Q: The target is a bacterial cytoplasmic protein, or possibly one domain of it: MDTSNRTPTSKIALDSENLYREEIFTDVKVGSIRRLTPIKSDGSQDYTRKPIFIGQTQLVSPEGSMPLQCHIEAKNLKEALEKYPGAMNHALEMMFAKLEEMKREEESRIIVPGSTPSGKIVTS

The starting minibinder is: SEEYEEIEEEFDEMEEEASRLAKHSDPKVRRRAQIVLEMIRRFKRYHRRLRAEGVPEEEVANKSYMFIRFVRMLLRMLERKARKANQ

The predicted pose of the binder on its target:
Amino acid sequence: MDTSNRTPTSKIALDSENLYREEIFTDVKVGSIRRLTPIKSDGSQDYTRKPIFIGQTQLVSPEGSMPLQCHIEAKNLKEALEKYPGAMNHALEMMFAKLEEMKREEESRIIVPGSTPSGKIVTS
Amino acid sequence: SEEYEEIEEEFDEMEEEASRLAKHSDPKVRRRAQIVLEMIRRFKRYHRRLRAEGVPEEEVANKSYMFIRFVRMLLRMLERKARKANQ
């Protein structure tokens, strides 16, 4: 139904029709797989939607830490575990290609005075 | 500490490998290797900075091992490409 009589809320609200139960499976060293199981607003499983698997590992750089994530096409956890290495390698290759592009752009630009990072050291 | 010495040795080994790849005949291998080399050098400075600021050894080591794992994966990808370029 497409209706324009709804008033947008100014509050942050969860989309009750797009809920998932999130489970994280980790080996504590290499990374994790997140399994998002679709649920209805009453908490029961929604069998009309497929689960989502996301592979994750932590990248560390001089500017900080960030997760590397990649969708894994899988039916269950066992299949996601089997595909995890390939998915992470693919995500790493794409990130590497992006770093190459950023470096080429930096080399082709005029350096602006004061563009050197001057942030505080992040404690964690 | 012995753990910091092992980490610094790993940095040096990775830096040496990246330096060799940065002299490869294939320009794509060279360019990517130079990026990895700069990442290693920047992280070595970051590692020293964290230690100087008194960040707990366990935290510094965990960050360093995560970085080492990341760079080793990148170097494996580059080495594979370098072997293909030689064929």

A: All structures and binding outcomes here are computed, not measured.

Q: Is the binder mutant R69N/K81M predicted to be affinity-enhancing, affinity-reducing or neutral?

A: Neutral, so the starting design remains the current lead. In its third helix, R69 hydrogen-bonds to the backbone of target K29, and K81 grazes target E93. The mutant cannot be placed confidently, so its contacts are unknown.

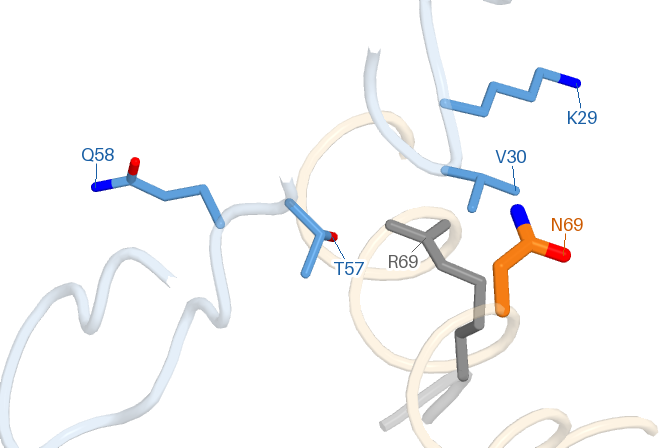
R69N near target K29, V30, T57 and Q58, with the old side chain gray, the new one orange and target residues blue. The close-ups each come from a single predicted structure, whose polar contacts are dashed; the text follows the consensus of the predictions, so the two can differ.

Q: Would ordering R32F give me a better binder?

A: No, a worse one is predicted. R32, in the second helix, forms salt bridges with target E93 and E100 and lies against target F96. Phenylalanine cannot pair with those acids, which may explain the loss, though its pose is uncertain.

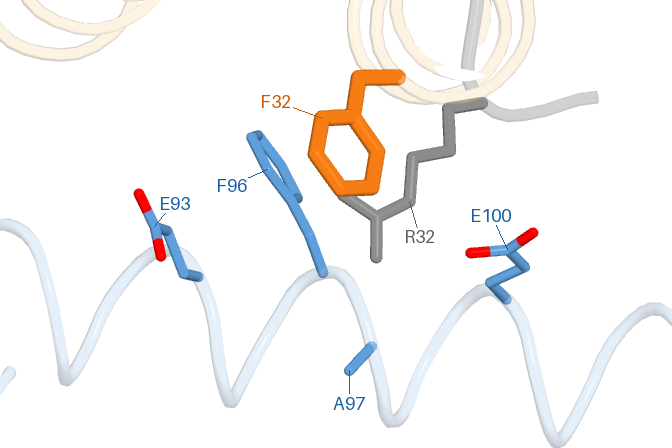
R32F beside target E93, F96, A97 and E100.

Q: Would V36W help or hurt the interaction?

A: Hurt, by prediction. V36, a helical turn further along, rests on target F96. Tryptophan may be too bulky there, but no reliable pose emerges.

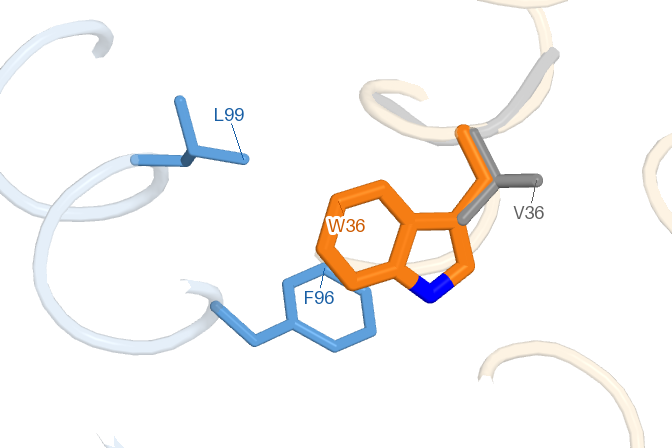
V36W laid onto the earlier design's pose, near target F96 and L99.

Q: Is R32F/L74Y tolerated without loss of affinity?

A: No, predicted affinity falls and the pose is unresolved. The binder's L74 also contacts target F96, and tyrosine adds bulk and a polar group. Since R32F loses on its own, L74Y cannot be singled out.

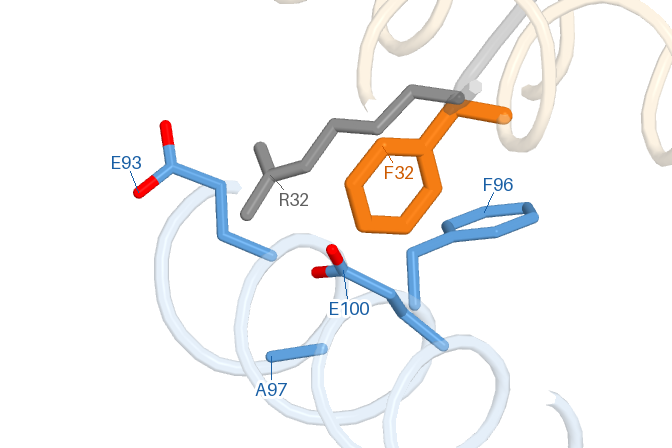
R32F with target E93, F96, A97 and E100.

Q: How would you classify R42I/R69F/M77L?

A: As affinity-reducing in the model. Binder R42 touches target P62, R69 bonds to the target backbone, and M77 lies on target L92 and E93. Phenylalanine cannot keep that bond, but without a dependable pose the cause stays open.

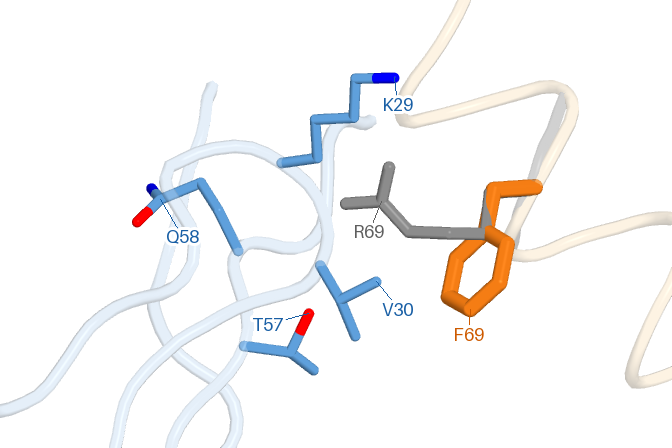
R69F laid onto the earlier design's pose, near target K29, V30, T57 and Q58.

Q: Would R32Y/F70T be a better binder to order?

A: Yes, it is predicted to be better and becomes the current lead. Y32 gives up the salt bridges but stays against target F96 and E100. In the third helix, F70 contacts target L59, L92 and M95, while its replacement T70 keeps L59 and hydrogen-bonds to the backbone of target V60. A small polar residue plausibly suits this strand edge, though neither mutation is isolated. Binder R69 also gains a bond to the backbone of target Q58, while L78 loses its packing on target F96.

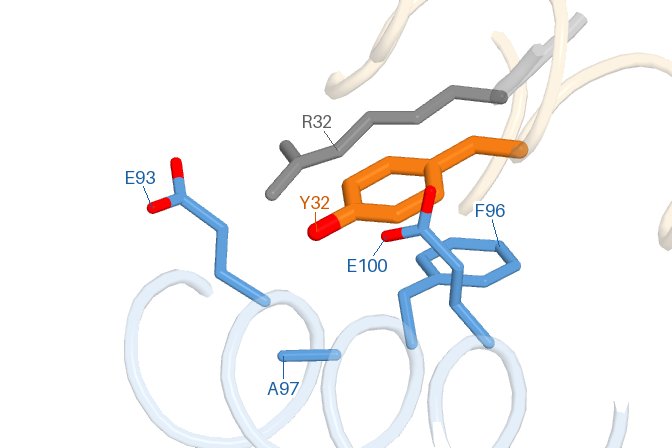
R32Y among target E93, F96, A97 and E100.

Q: Does R31M/V36L help or hurt?

A: It hurts predicted binding badly. In the current lead, R31 forms a salt bridge with target E100, despite the like charge of target R104 nearby. Methionine removes that pairing, and leucine may crowd target F96. With no trustworthy pose, both are guesses.

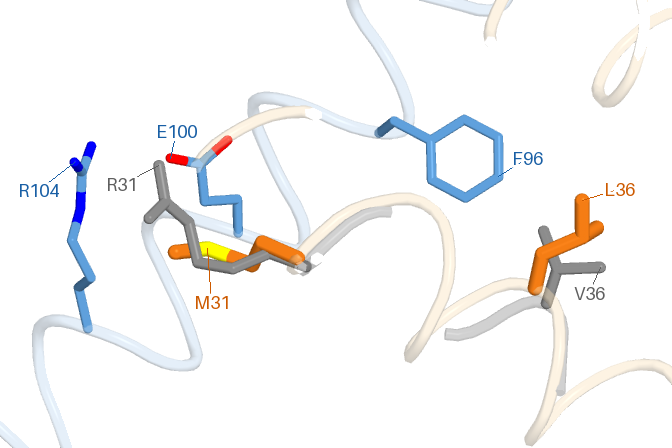
R31M/V36L near target F96, E100 and R104.

Q: Is T70W tolerated?

A: No, the predicted loss is large. Tryptophan lacks the threonine hydroxyl and probably cannot fit as closely against target L59 and the V60 backbone. The mutant has no clear placement.

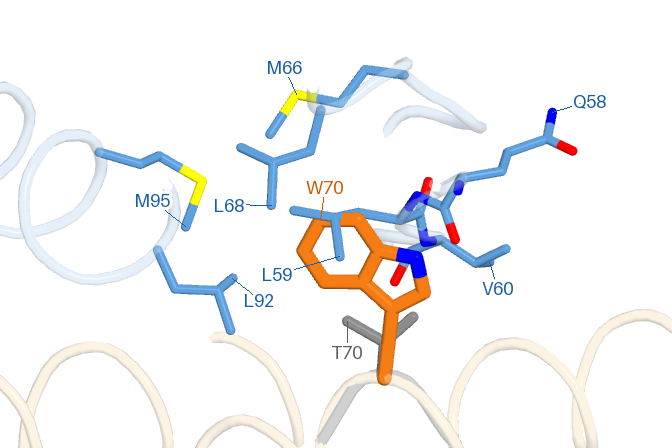
T70W laid onto the earlier design's pose, near target Q58, L59, V60, L92 and M95.

Q: Is R80S enhancing, reducing or neutral?

A: Its predicted effect is affinity-enhancing, and it becomes the current lead. R80 only brushes target N89, and S80 makes no steady contact, but binder M77 now settles against N89. Trimming a long peripheral side chain may let its neighbor fit better.

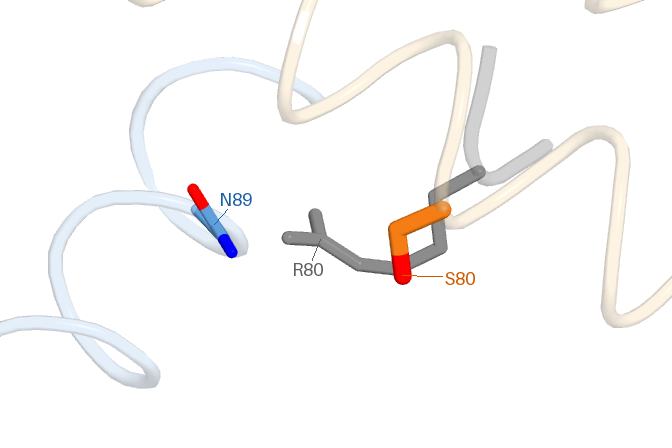
R80S near target N89.

Q: Would ordering Y32F/I35M improve on that?

A: No, expect a worse binder. F32 keeps the tyrosine's contacts with target F96 and E100, but M35 touches only F96, where I35 also reaches target L99. Binder R31 and M77 lose packing on target E100 and L92, respectively, and new contacts elsewhere apparently do not compensate.

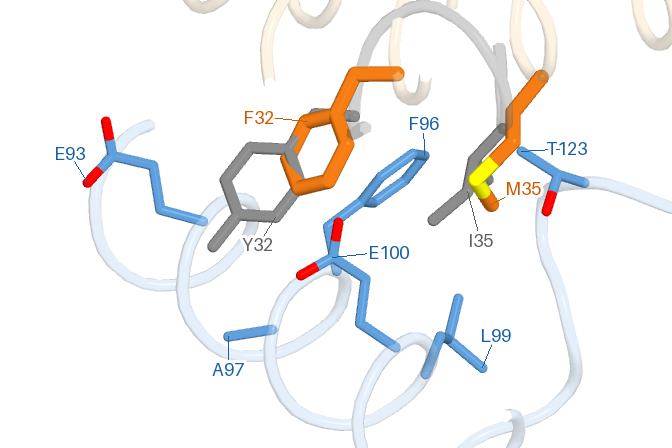
Y32F/I35M near target E93, F96, A97, L99 and E100.

Q: Would M66F/L78I help or hurt?

A: The model says hurt. Binder residue 66 lies on target V60 either way, and I78 engages target F96 more than L78 does. These contacts do not explain the loss.

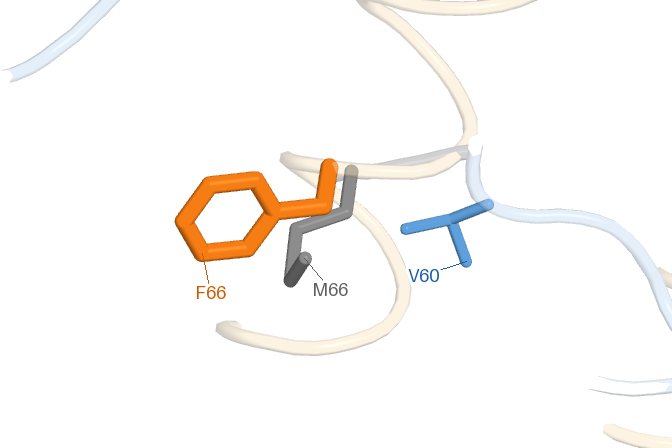
M66F beside target V60.

Q: Can the binder take M39A/R69S without losing affinity?

A: No, computed affinity drops sharply and the pose becomes uncertain. M39 lightly touches target S61 and P62, and R69 bonds to the backbone of target K29. Both replacements are much shorter and may fail to reach.

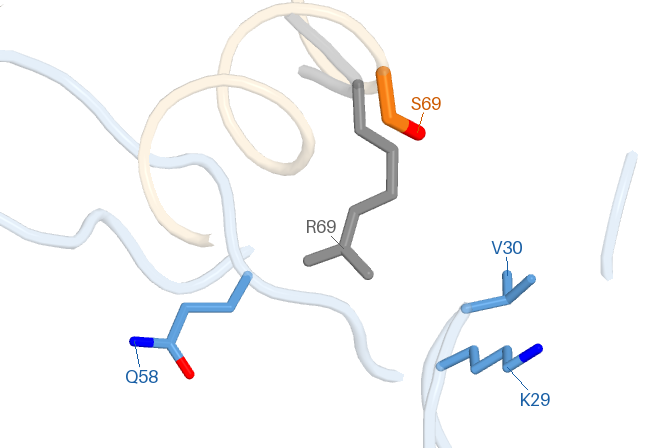
R69S near target K29, V30 and Q58.

Q: Which class does Y32I/I35T fall into?

A: Affinity-reducing, as modelled. I32 keeps target F96 but loses E100, and T35 no longer holds target F96 or L99. Binder R31 and V36 lose packing too. Smaller side chains, one of them polar, seem to cover this target helix poorly.

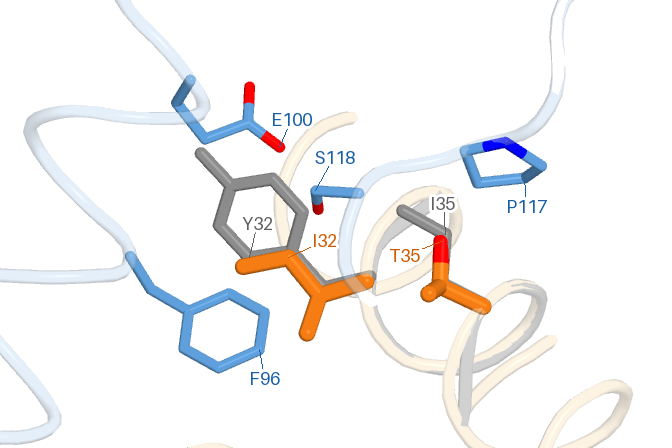
Y32I/I35T, with the old binder laid onto the new pose, near target F96, E100, P117 and S118.

Q: Would I get a better binder by ordering I35M/R76S/K81R?

A: Yes, by prediction, and it is now the current lead. M35 here retains both target F96 and L99, R81 preserves the salt bridge K81 makes with target E93, and position 76 has no steady contact either way. Binder M73 gains target T57. No single mutation can be credited, but methionine at 35 can evidently belong to an improved design.

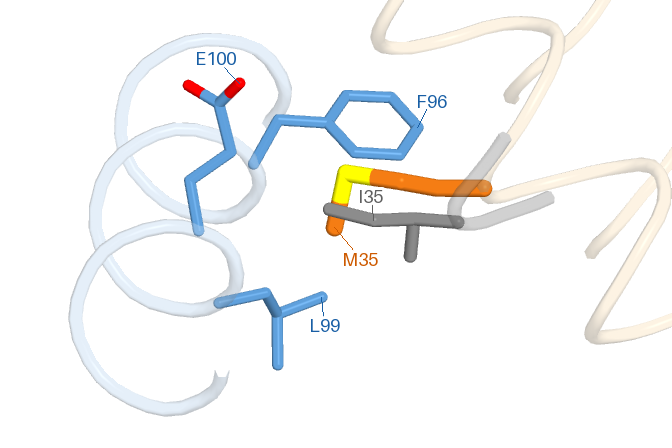
I35M beside target F96, L99 and E100.

Q: Is Y32F/T70N a help or a hindrance?

A: A large hindrance to predicted binding, with no settled pose. Y32 rests on target F96, and T70 fits against target L59 and V60 while bonding to the latter's backbone. Asparagine is polar but may lack the right shape, although Y32F could share the blame.

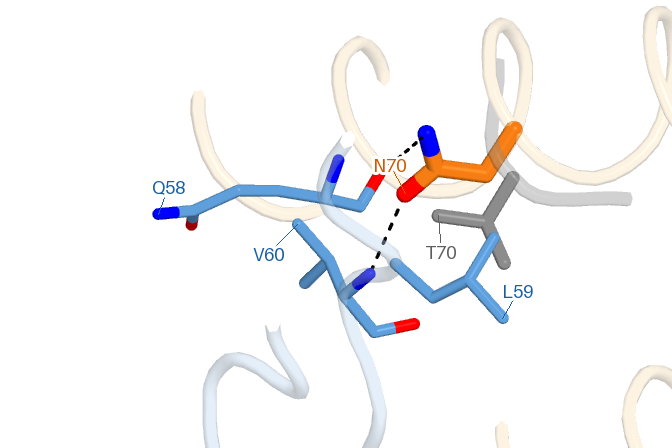
T70N near target Q58, L59 and V60.

Q: Is R81M/K84R tolerated?

A: Yes, and predicted affinity even improves, making it the current lead. M81 trades a salt bridge with target E93 for packing against it, while R84 takes over the bridge from a position where lysine makes no steady contact. The pair seems to serve E93 better together. Binder Y32 also gains a hydrogen bond to the backbone of target A97, while M77 leaves target N89.

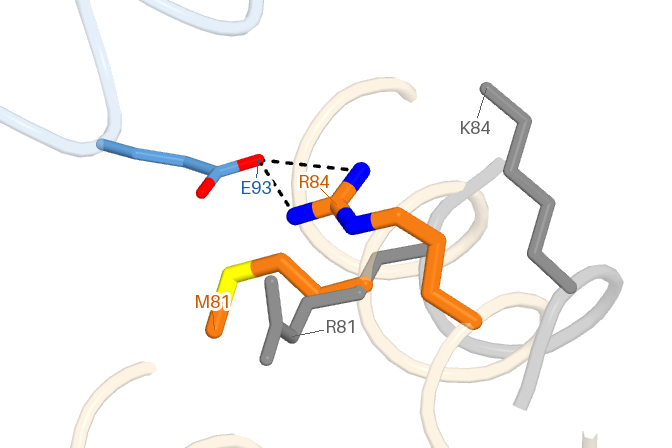
R81M/K84R around target E93.

Q: How does Y32F/M73A classify?

A: As a predicted reduction in affinity. F32 touches target F96, A97 and E100 but has no hydroxyl for the backbone bond. M73 spans target T57 and L92, whereas alanine only skims target N89 and L92. Either loss could matter, as could binder R31 nearing the like-charged target R104.

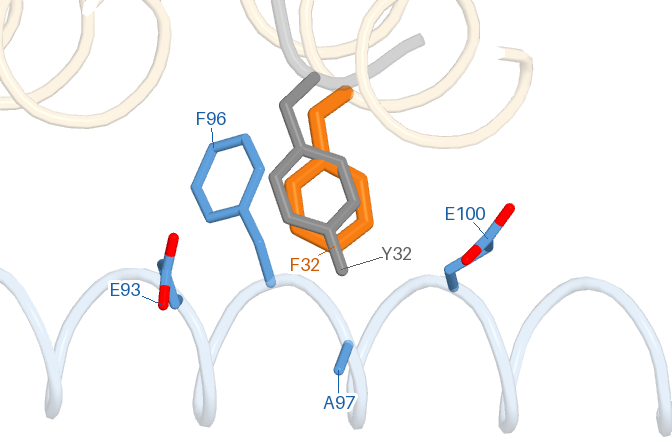
Y32F beside target E93, F96, A97 and E100.

Q: Would ordering F67L/S80G get me a better binder?

A: No, an equivalent one is expected, so the current lead stays. L67 covers target V60 and S61 as F67 does, and G80 gives up only a glancing touch on target N89. Binder Y46 replaces R42 against target P62.

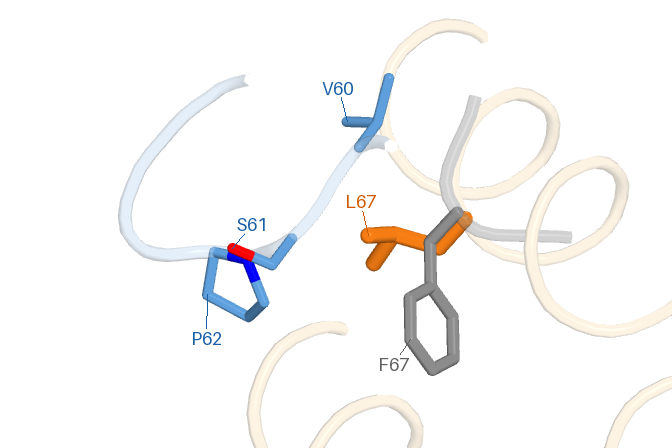
F67L beside target V60, S61 and P62.

Q: Would F43D/R69N help or hurt?

A: It is predicted to help and becomes the current lead. D43 largely withdraws from target P62, and N69 stays against target K29 without the backbone bond. Meanwhile binder Y46 and F67 gain P62, and M39 gains target F96. The benefit may come from this repacking, since both mutated positions lose contact.

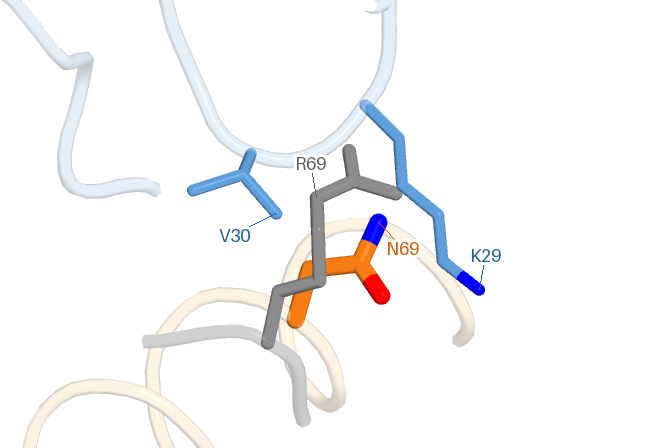
R69N near target K29 and V30.

Q: Which design is best overall?

A: That last mutant, with a confidently modelled interface and far better predicted binding than the start. It carries I35M/R32Y/F43D/R69N/F70T/R76S/R80S/K81M/K84R, and its sequence is: SEEYEEIEEEFDEMEEEASRLAKHSDPKVRRYAQMVLEMIRRDKRYHRRLRAEGVPEEEVANKSYMFINTVRMLLSMLESMARRANQ

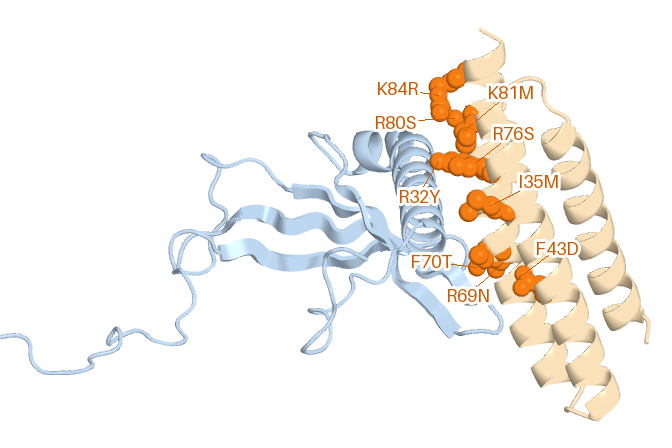
The final complex, with the target pale blue, the binder pale orange and side chains that differ from the start as orange spheres.

Q: What does this target want from a binder?

A: The predictions favor a nonpolar cradle for target F96 and nearby L92 and L99, built from binder Y32, M35, V36, M39, L74 and M77. Tyrosine at 32 can also bond to the backbone of target A97. Along the target's strand and adjoining loop, they favor threonine at 70 for the V60 backbone, with binder M66, F67, M73 and Y46 covering target T57, V60, S61 and P62. Around the edge, binder R31, R42 and R84 pair with target E100, E63 and E93, respectively, and M81 also lies against E93.

They disfavor tryptophan at binder positions 36 and 70. Every mutant introducing phenylalanine at 32 also does worse, as do combinations placing threonine at 35 or alanine at 39 or 73, though most of these effects are not isolated. Positions 76 and 80 do not appear to need long charged side chains.